Substitutions in a minibinder for an AcrR-family regulator

The target is an AcrR-family DNA-binding transcriptional regulator from Actinomycetes, possibly one domain of it: MSDGTPLPLAGPEAPLRADAVRNRALLLEAAARLAAERGAAAITMESVATAAGVGKGTVSRRFGDRHGLLQALLDHSERRFQEAFLSGPAPLGPDADAVTRLRAFGPALLRHEHAHFDLYLAAEPSPERRFTVPARQLRHRHVALLVRAALPDADADLLAHTLLASVDVVLVEHLGHPRDRALARAEAGWHDLLDRLLR

The starting binder has 74 residues: MEEERLEEFLKEFEEMFKELVHRFGIYLDYIKHEDPDPEDIHILLKFALSDLKEFVEEFEDFIEDMEEEEEEEE

The predicted pose of the binder on its target:
């Protein structure tokens, strides 16, 4: 007891502590690893429960069903992206100037959404809700803040919507395959738009 | 409840609480550093409120898990 009794060893690839993973964030990290290894289709209530070493009932109580689990995973990933642009290192975070941050934002958003592309595409808001989803509002307000600093006489609110539309997940899907080519085109377009705006 | 399991539960709670404090710190630092307008602040406060509601939900789940663990050990 006094030494925090070591967890049973299960080998180099198993958790050194055989304790159950019950924390919501730890369950979502397990889901993220599963998705990275085997794709988003591998994410199920059962597979996440197995990967986290908990019963399916625990996963069901926290997330409801597979749709709820996938939404929670997407929200978790979005919060990490938010941390990067709100408080992370340069060039995306606050230690860089506004123009540098603005240039970095488009590529960072593209990479972020590519990591969970199918989930973000499936979670695309209806036209009626597109501008009221809180995560999308935060992206927009942040880009608008950077645009105001870079172009004080411009309509930053509208320009921020325009810039974000140029890298929208639905647009990248429309640009087609291979996905790497579509992403590269969208990234080049972001820089081209900014080059023209910042003249 | 065994001391080892209690230590595991307390560790999980500590991680939950630290994550909440970390996210609130991010919002406050942004407000101080970026000098956002009132609408930007309102959106950040909505995220802070959402994080707090999620924490309450997680805390309720945490207590429920402890109760279920005790039942399974009977």
């Amino acid at each position: 007891m006094s030494d925090g009794t070591p967890l049973p060893l299960a080998g180099p690839e198993a958790p050194l502590r055989a304790d159950a993973v019950r924390n919501r964030a730890l369950l979502l990290e397990a889901a993220a690893r599963l998705a990275a290894e085997r794709g988003a289709a591998a994410i199920t209530m059962e597979s996440v429960a197995t990967a986290a070493g908990v019963g399916k009932g625990t996963v069901s109580r926290r997330f409801g069903d597979r749709h709820g689990l996938l939404q929670a995973l997407l929200d978790h990933s979005e919060r990490r992206f938010q941390e990067a642009f709100l408080s992370g290192p340069a060039p995306l975070g606050p230690d860089a100037d506004a123009v540098t941050r603005l240039r970095a934002f488009g590529p960072a958003l593209l990479r972020h959404e590519h990591a969970h592309f199918d989930l973000y595409l499936a979670a695309e808001p209806s036209p009626e809700r597109r501008f009221t989803v809180p995560a999308r509002q935060l992206r927009h307000r942040h880009v608008a803040l950077l645009v105001r600093a870079a172009l004080p006489d411009a309509d930053a609110d509208l320009l921020a919507h325009t810039l974000l539309a140029s890298v929208d997940v639905v647009l990248v899907e429309h640009l087609g395959h291979p996905r790497d080519r579509a992403l590269a085109r969208a990234e080049a377009g972001w820089h081209d738009l900014l080059d023209r705006l910042l003249r | 409840m065994e001391e080892e399991r209690l230590e595991e539960f307390l560790k999980e709670f500590e991680e939950m609480f630290k994550e909440l404090v970390h996210r609130f710190g991010i919002y406050l630092d942004y407000i101080k550093h970026e000098d956002p307008d009132p609408e930007d602040i309102h959106i950040l406060l909505k995220f802070a409120l959402s994080d707090l509601k999620e924490f309450v939900e997680e805390f309720e789940d945490f207590i429920e898990d402890m109760e279920e663990e005790e039942e399974e050990e009977e």

The site is mostly helical and rich in arginine, and the binder faces it with two helices joined by a loop. All structures and outcomes here are computed, and none is measured. Each variant is compared with the baseline, the best design so far, and substitutions are always in the binder.

1. What follows from glutamate in place of Asp37, leucine in place of Phe47 and aspartate in place of Glu69? Result: Predicted binding is about unchanged. The binder shifts, position 37 loses its salt bridge to target Arg141, and Leu47 no longer reaches target Gln82 or Ala135. New salt bridges, including Asp69 to target Arg17, may compensate.

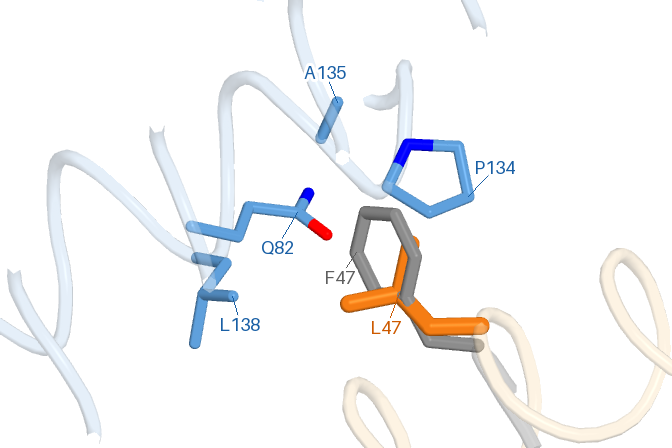
Leucine in place of Phe47 beside target Gln82, Pro134, Ala135 and Leu138, with the old side chain gray, the new orange and the target blue. Each close-up shows one of several predicted models, with close polar atoms joined by dashes; a bond that most other predictions lack is treated as absent in the text.

2. What about leucine in place of Glu15, glutamate in place of Asp37 and leucine in place of Phe62? Result: This is a better predicted binder and becomes the baseline. In the loop, the longer Glu37 pairs with target Arg148 as well as Arg141. Leu15 packs against target Asn23, while Leu62 makes no lasting contact. Credit cannot be divided, and Glu37 brought no gain in variant 1.

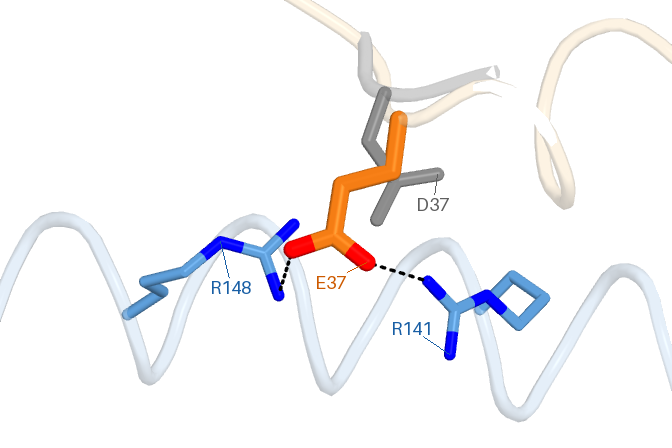
Glutamate in place of Asp37, with target Arg141 and Arg148.

3. How does helix 2 fare with glutamine in place of Glu54 and aspartate in place of Glu58? Result: The pair is computed to be favorable and is carried forward. Gln54 rests against target Arg24, which Glu54 only grazed in the baseline; Asp58 keeps its packing there but loses the salt bridge. Binder Tyr27 and Phe47 newly engage target Arg79, so improved fit may outweigh the lost charge pair.

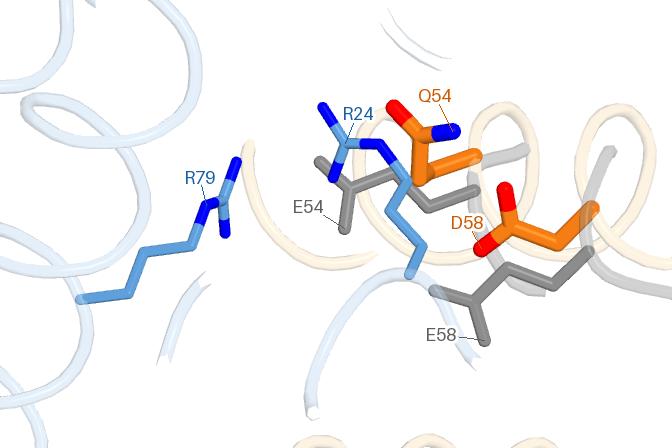
Glutamine in place of Glu54 and aspartate in place of Glu58, with target Arg24 and Arg79.

4. What do valine in place of Ile43 and asparagine in place of Asp61 do? Result: Predicted binding holds level, and the baseline stays. The shorter Val43 keeps target Gln137 and Leu138 but misses Arg141, while Asn61 settles against target Arg62, perhaps an even trade.

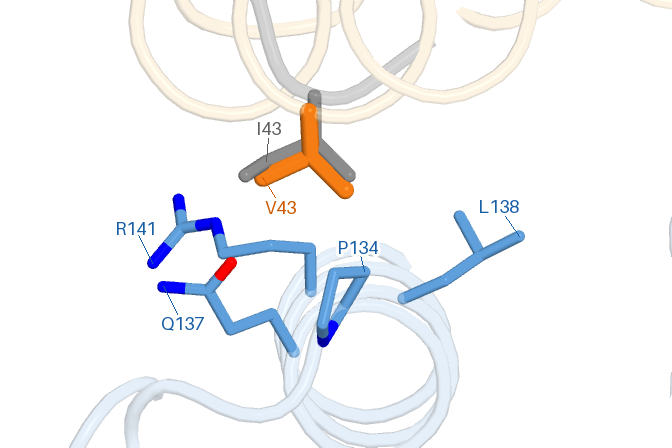
Valine in place of Ile43, with target Gln137, Leu138 and Arg141.

5. What happens with aspartate in place of Glu12 and lysine in place of Glu34? Result: They are predicted to diminish binding and are dropped. Asp12 hardly reaches target Arg22, and reversing the charge at 34 removes the salt bridge to target Arg101. Binder Tyr30 also loses target His142. Any of these losses could matter.

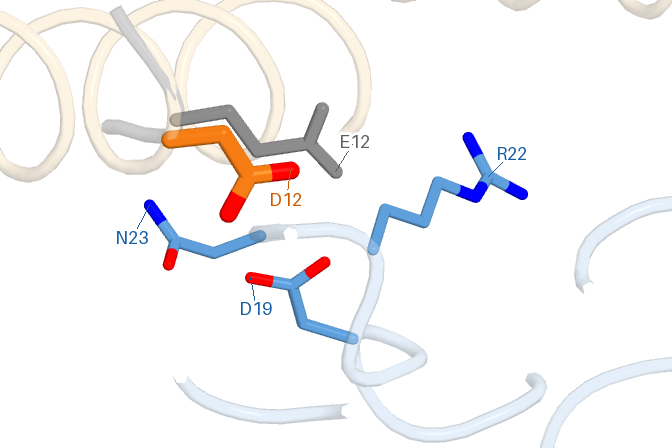
Aspartate in place of Glu12, with target Arg22 and Asn23.

6. And tyrosine in place of Lys11, with glutamate in place of Met16? Result: The computed effect is neutral, so neither is kept. Tyr11 lies against target Arg17 and Ala20, where lysine had no stable partner, and position 16 still just brushes target Asn23. Added contact need not improve a design.

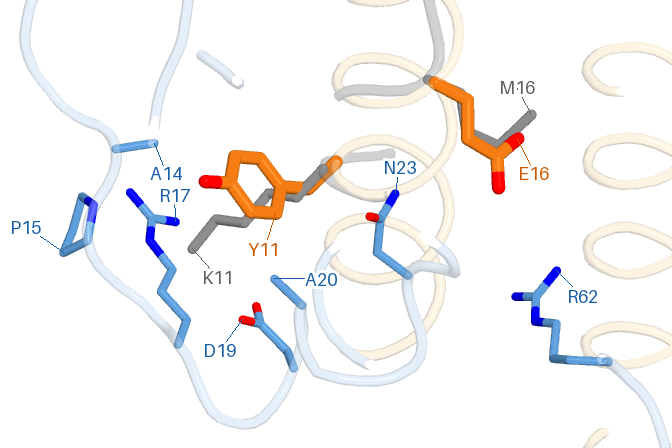
Tyrosine in place of Lys11 and glutamate in place of Met16, with target Arg17, Ala20 and Asn23.

7. What comes of glutamate in place of Met16, asparagine in place of Asp61 and glutamate in place of Asp65? Result: Predicted binding barely moves. Glu65 adds target Arg22 to its salt bridges with Arg61 and Arg62, but binder Glu69 loses that same arginine, suggesting a mere exchange of partners. Positions 16 and 61 remain marginal.

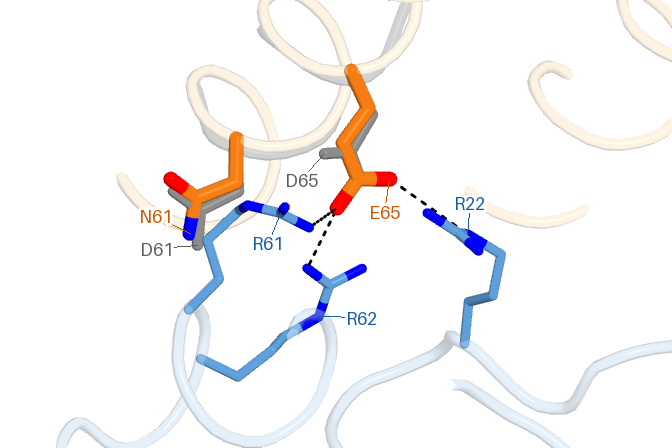
Glutamate in place of Asp65 and asparagine in place of Asp61, with target Arg22, Arg61 and Arg62.

8. What is the effect of threonine in place of Ile26, valine in place of Tyr30 and arginine in place of Glu69? Result: This is a far poorer predicted binder. Val30 retains target Leu86 but loses Leu145 and the hydrogen bond to His142. Thr26 gains a hydrogen bond to target Ser87 but leaves Glu83. Arg69 faces target Arg22 with like charge where a salt bridge stood. Lost packing and repulsion probably both contribute.

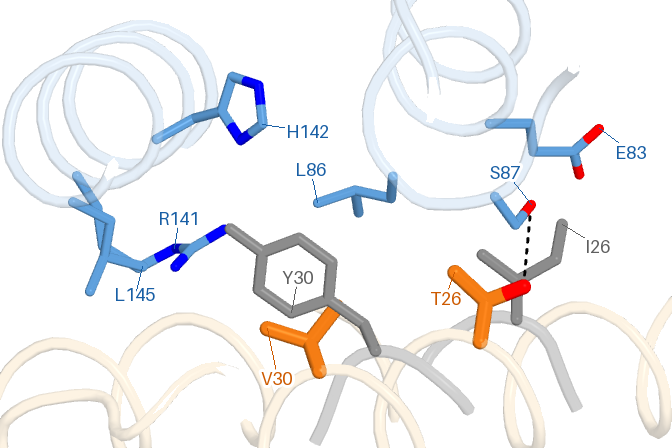
Threonine in place of Ile26 and valine in place of Tyr30, with target Glu83, Leu86, Ser87, His142 and Leu145.

9. How about tyrosine in place of Lys11 and glutamine in place of Ser50? Result: No real change is predicted. Gln50 preserves serine's hydrogen bond to target Arg79. Tyr11 now touches target Leu16, and its change of partner since variant 6 suggests it has no settled site.

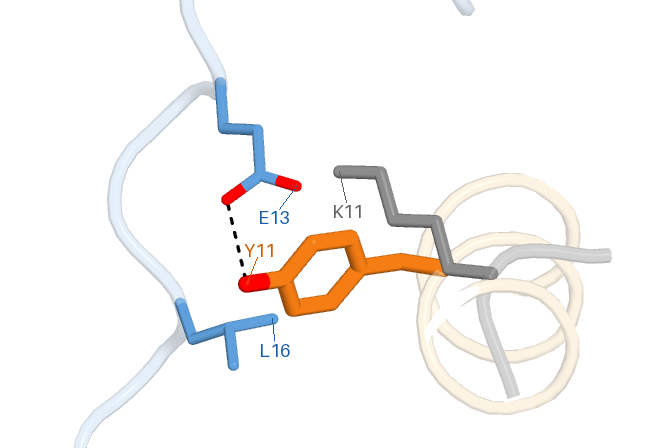
Tyrosine in place of Lys11, with target Glu13 and Leu16.

10. What follows from alanine in place of Tyr30, aspartate in place of Glu37 and methionine in place of Gln54? Result: The set is computed to be strongly unfavorable. Ala30 gives up target His142 and Leu145 and scarcely meets Leu86. Asp37 falls short of target Arg148, while Met54 still packs against target Arg24. Alongside variant 8, this points to the tyrosine, though neither variant isolates it.

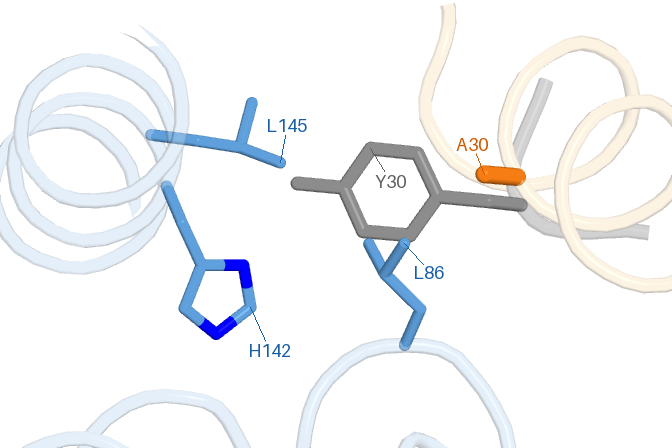
Alanine in place of Tyr30, with target Leu86, His142 and Leu145.

11. What do leucine in place of Phe24 and glutamate in place of Asp65 change? Result: The prediction stays about the same. Binder position 24 has no persistent target contact either way. Glu65 again reaches target Arg22 without net benefit, so either acid appears to serve.

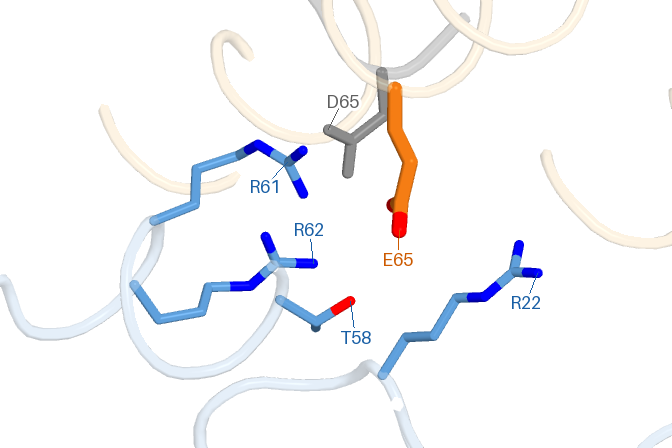
Glutamate in place of Asp65, with target Arg22, Arg61 and Arg62.

12. What happens with glutamate in place of Asp40 and alanine in place of Leu44? Result: They are predicted to diminish binding sharply. Glu40, although longer, keeps target Arg141 but loses Arg148. Ala44 cannot cover target Leu138 as leucine did, and binder Tyr30 loses target His142. A gap in the hydrophobic packing may unsettle neighboring contacts.

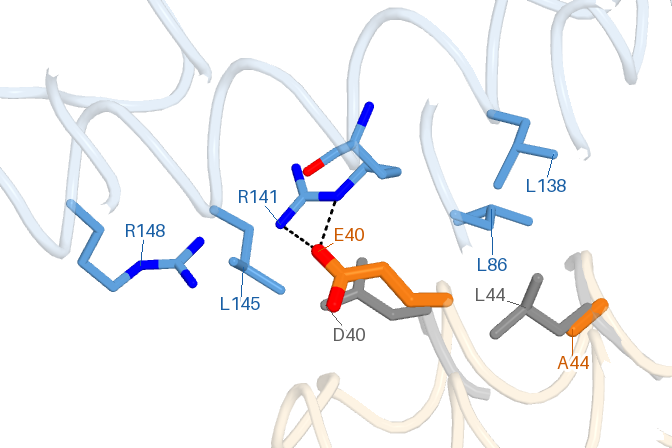
Glutamate in place of Asp40 and alanine in place of Leu44, with target Leu138, Arg141 and Arg148.

13. What about leucine in place of Glu14, leucine in place of Phe47 and glutamate in place of Gln54? Result: The variant is a much poorer predicted binder, even though Glu54 forms salt bridges with target Arg24 and Arg79. Position 14 stays off the interface. Leu47 loses target Arg79, Gln82 and Ala135, and binder Tyr27 and Tyr30 also lose contacts. Variant 1 tolerated Leu47, so any cost may depend on context, such as the Arg79 contacts gained in variant 3.

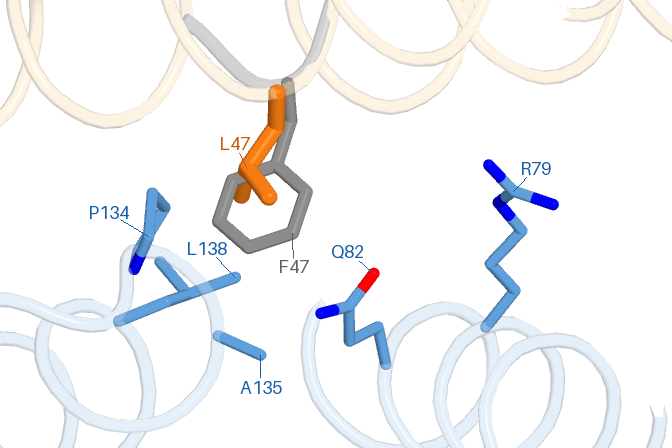
Leucine in place of Phe47, with target Arg79, Gln82, Pro134, Ala135 and Leu138.

14. How does helix 1 take tyrosine in place of Phe9 and arginine in place of Glu14? Result: Computed binding is essentially unaltered. Tyr9 packs against target Val21, where phenylalanine only skimmed target Arg22. Arg14 has no regular partner, which may be why its positive charge is tolerated.

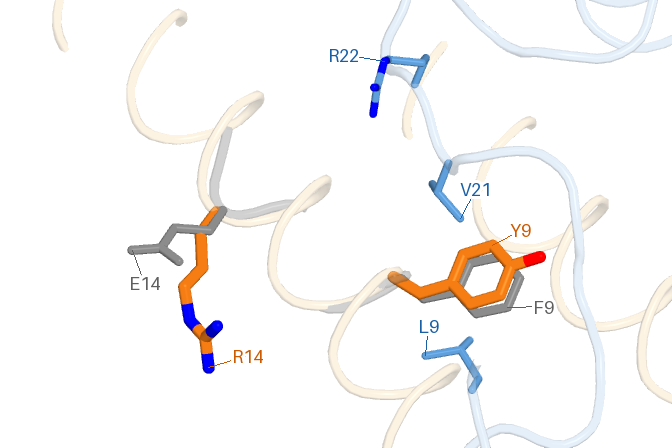
Tyrosine in place of Phe9 and arginine in place of Glu14, with target Val21 and Arg22.

15. What comes of lysine in place of Glu19 and valine in place of Ile26? Result: The pair is computed to be unfavorable. Lys19 forfeits the salt bridge to target Arg80, and Val26 loses target Glu83. Binder Glu37 also releases target Arg141. Variants 4 and 11 lost the Arg80 bridge without penalty, so that loss alone seems insufficient.

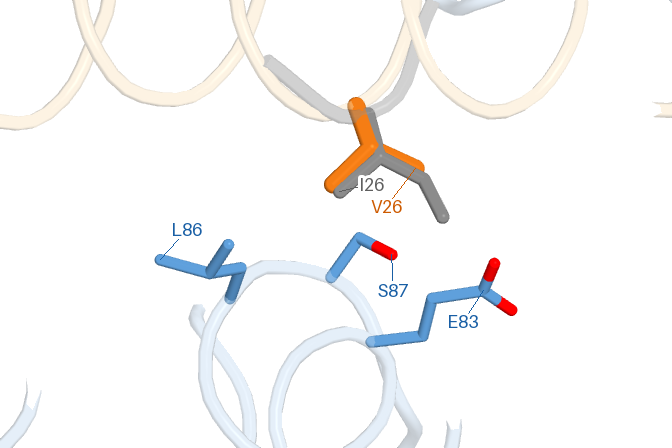
Valine in place of Ile26, with target Glu83, Leu86 and Ser87.

16. What is the effect of asparagine in place of Arg23, methionine in place of His33 and glutamine in place of Asp65? Result: Predicted binding falls. Binder position 23 loses its packing against target Arg79 and its salt bridge to target Glu83, and neutral Gln65 loses the bridges to target Arg61 and Arg62. New packing by Met33 on target Pro94 and Gln65 on target Arg22 apparently fails to compensate.

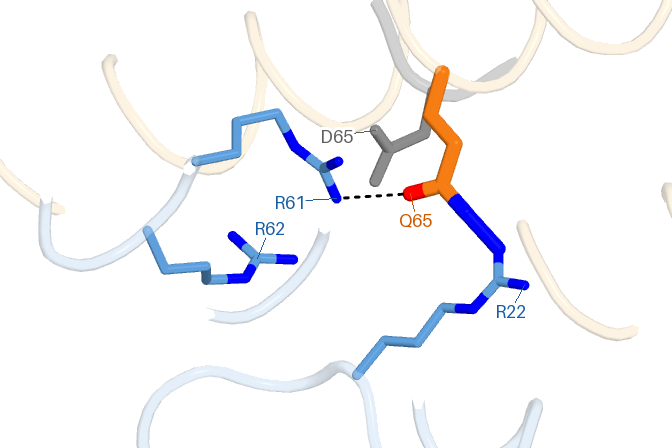
Glutamine in place of Asp65, with target Arg22, Arg61 and Arg62.

The best design is variant 3, carrying Leu15, Glu37, Gln54, Asp58 and Leu62. It is a far better predicted binder than the start, with a confidently modelled interface: MEEERLEEFLKEFELMFKELVHRFGIYLDYIKHEDPEPEDIHILLKFALSDLKQFVEDFEDLIEDMEEEEEEEE

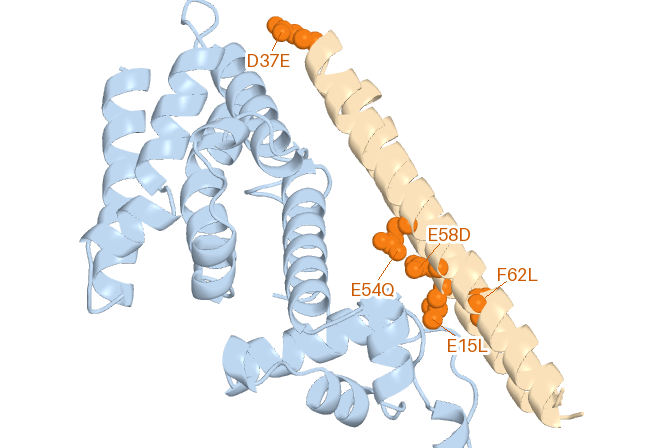
The final complex, with the target pale blue, the binder pale orange and the side chains that differ from the start as orange spheres.

The predictions favor a well-filled hydrophobic center, although every substitution was tested in company. Binder Ile26 and Tyr30 cover target Leu86, with the tyrosine also reaching Leu145 and hydrogen bonding to His142. Binder Ile43, Leu44 and Phe47 cover target Leu138 and its neighbors, and binder Tyr27, Phe47 and Ser50 engage target Arg79.

Around this center, they favor acids facing target arginines: Glu34 for Arg101, Glu37 and Asp40 for Arg141 and Arg148, and either acid at 65 for Arg61 and Arg62. More salt bridges are not always predicted to help, and beside target Arg24 the preferred pair is neutral Gln54 with Asp58. Avoid shrinking binder positions 26, 30 and 44, be wary of shrinking 47 or replacing Arg23, and avoid positive charge at 19, 34 and 69. Binder positions 9, 11, 14, 16, 24 and 61 appear tolerant, with little predicted gain from the substitutions tried.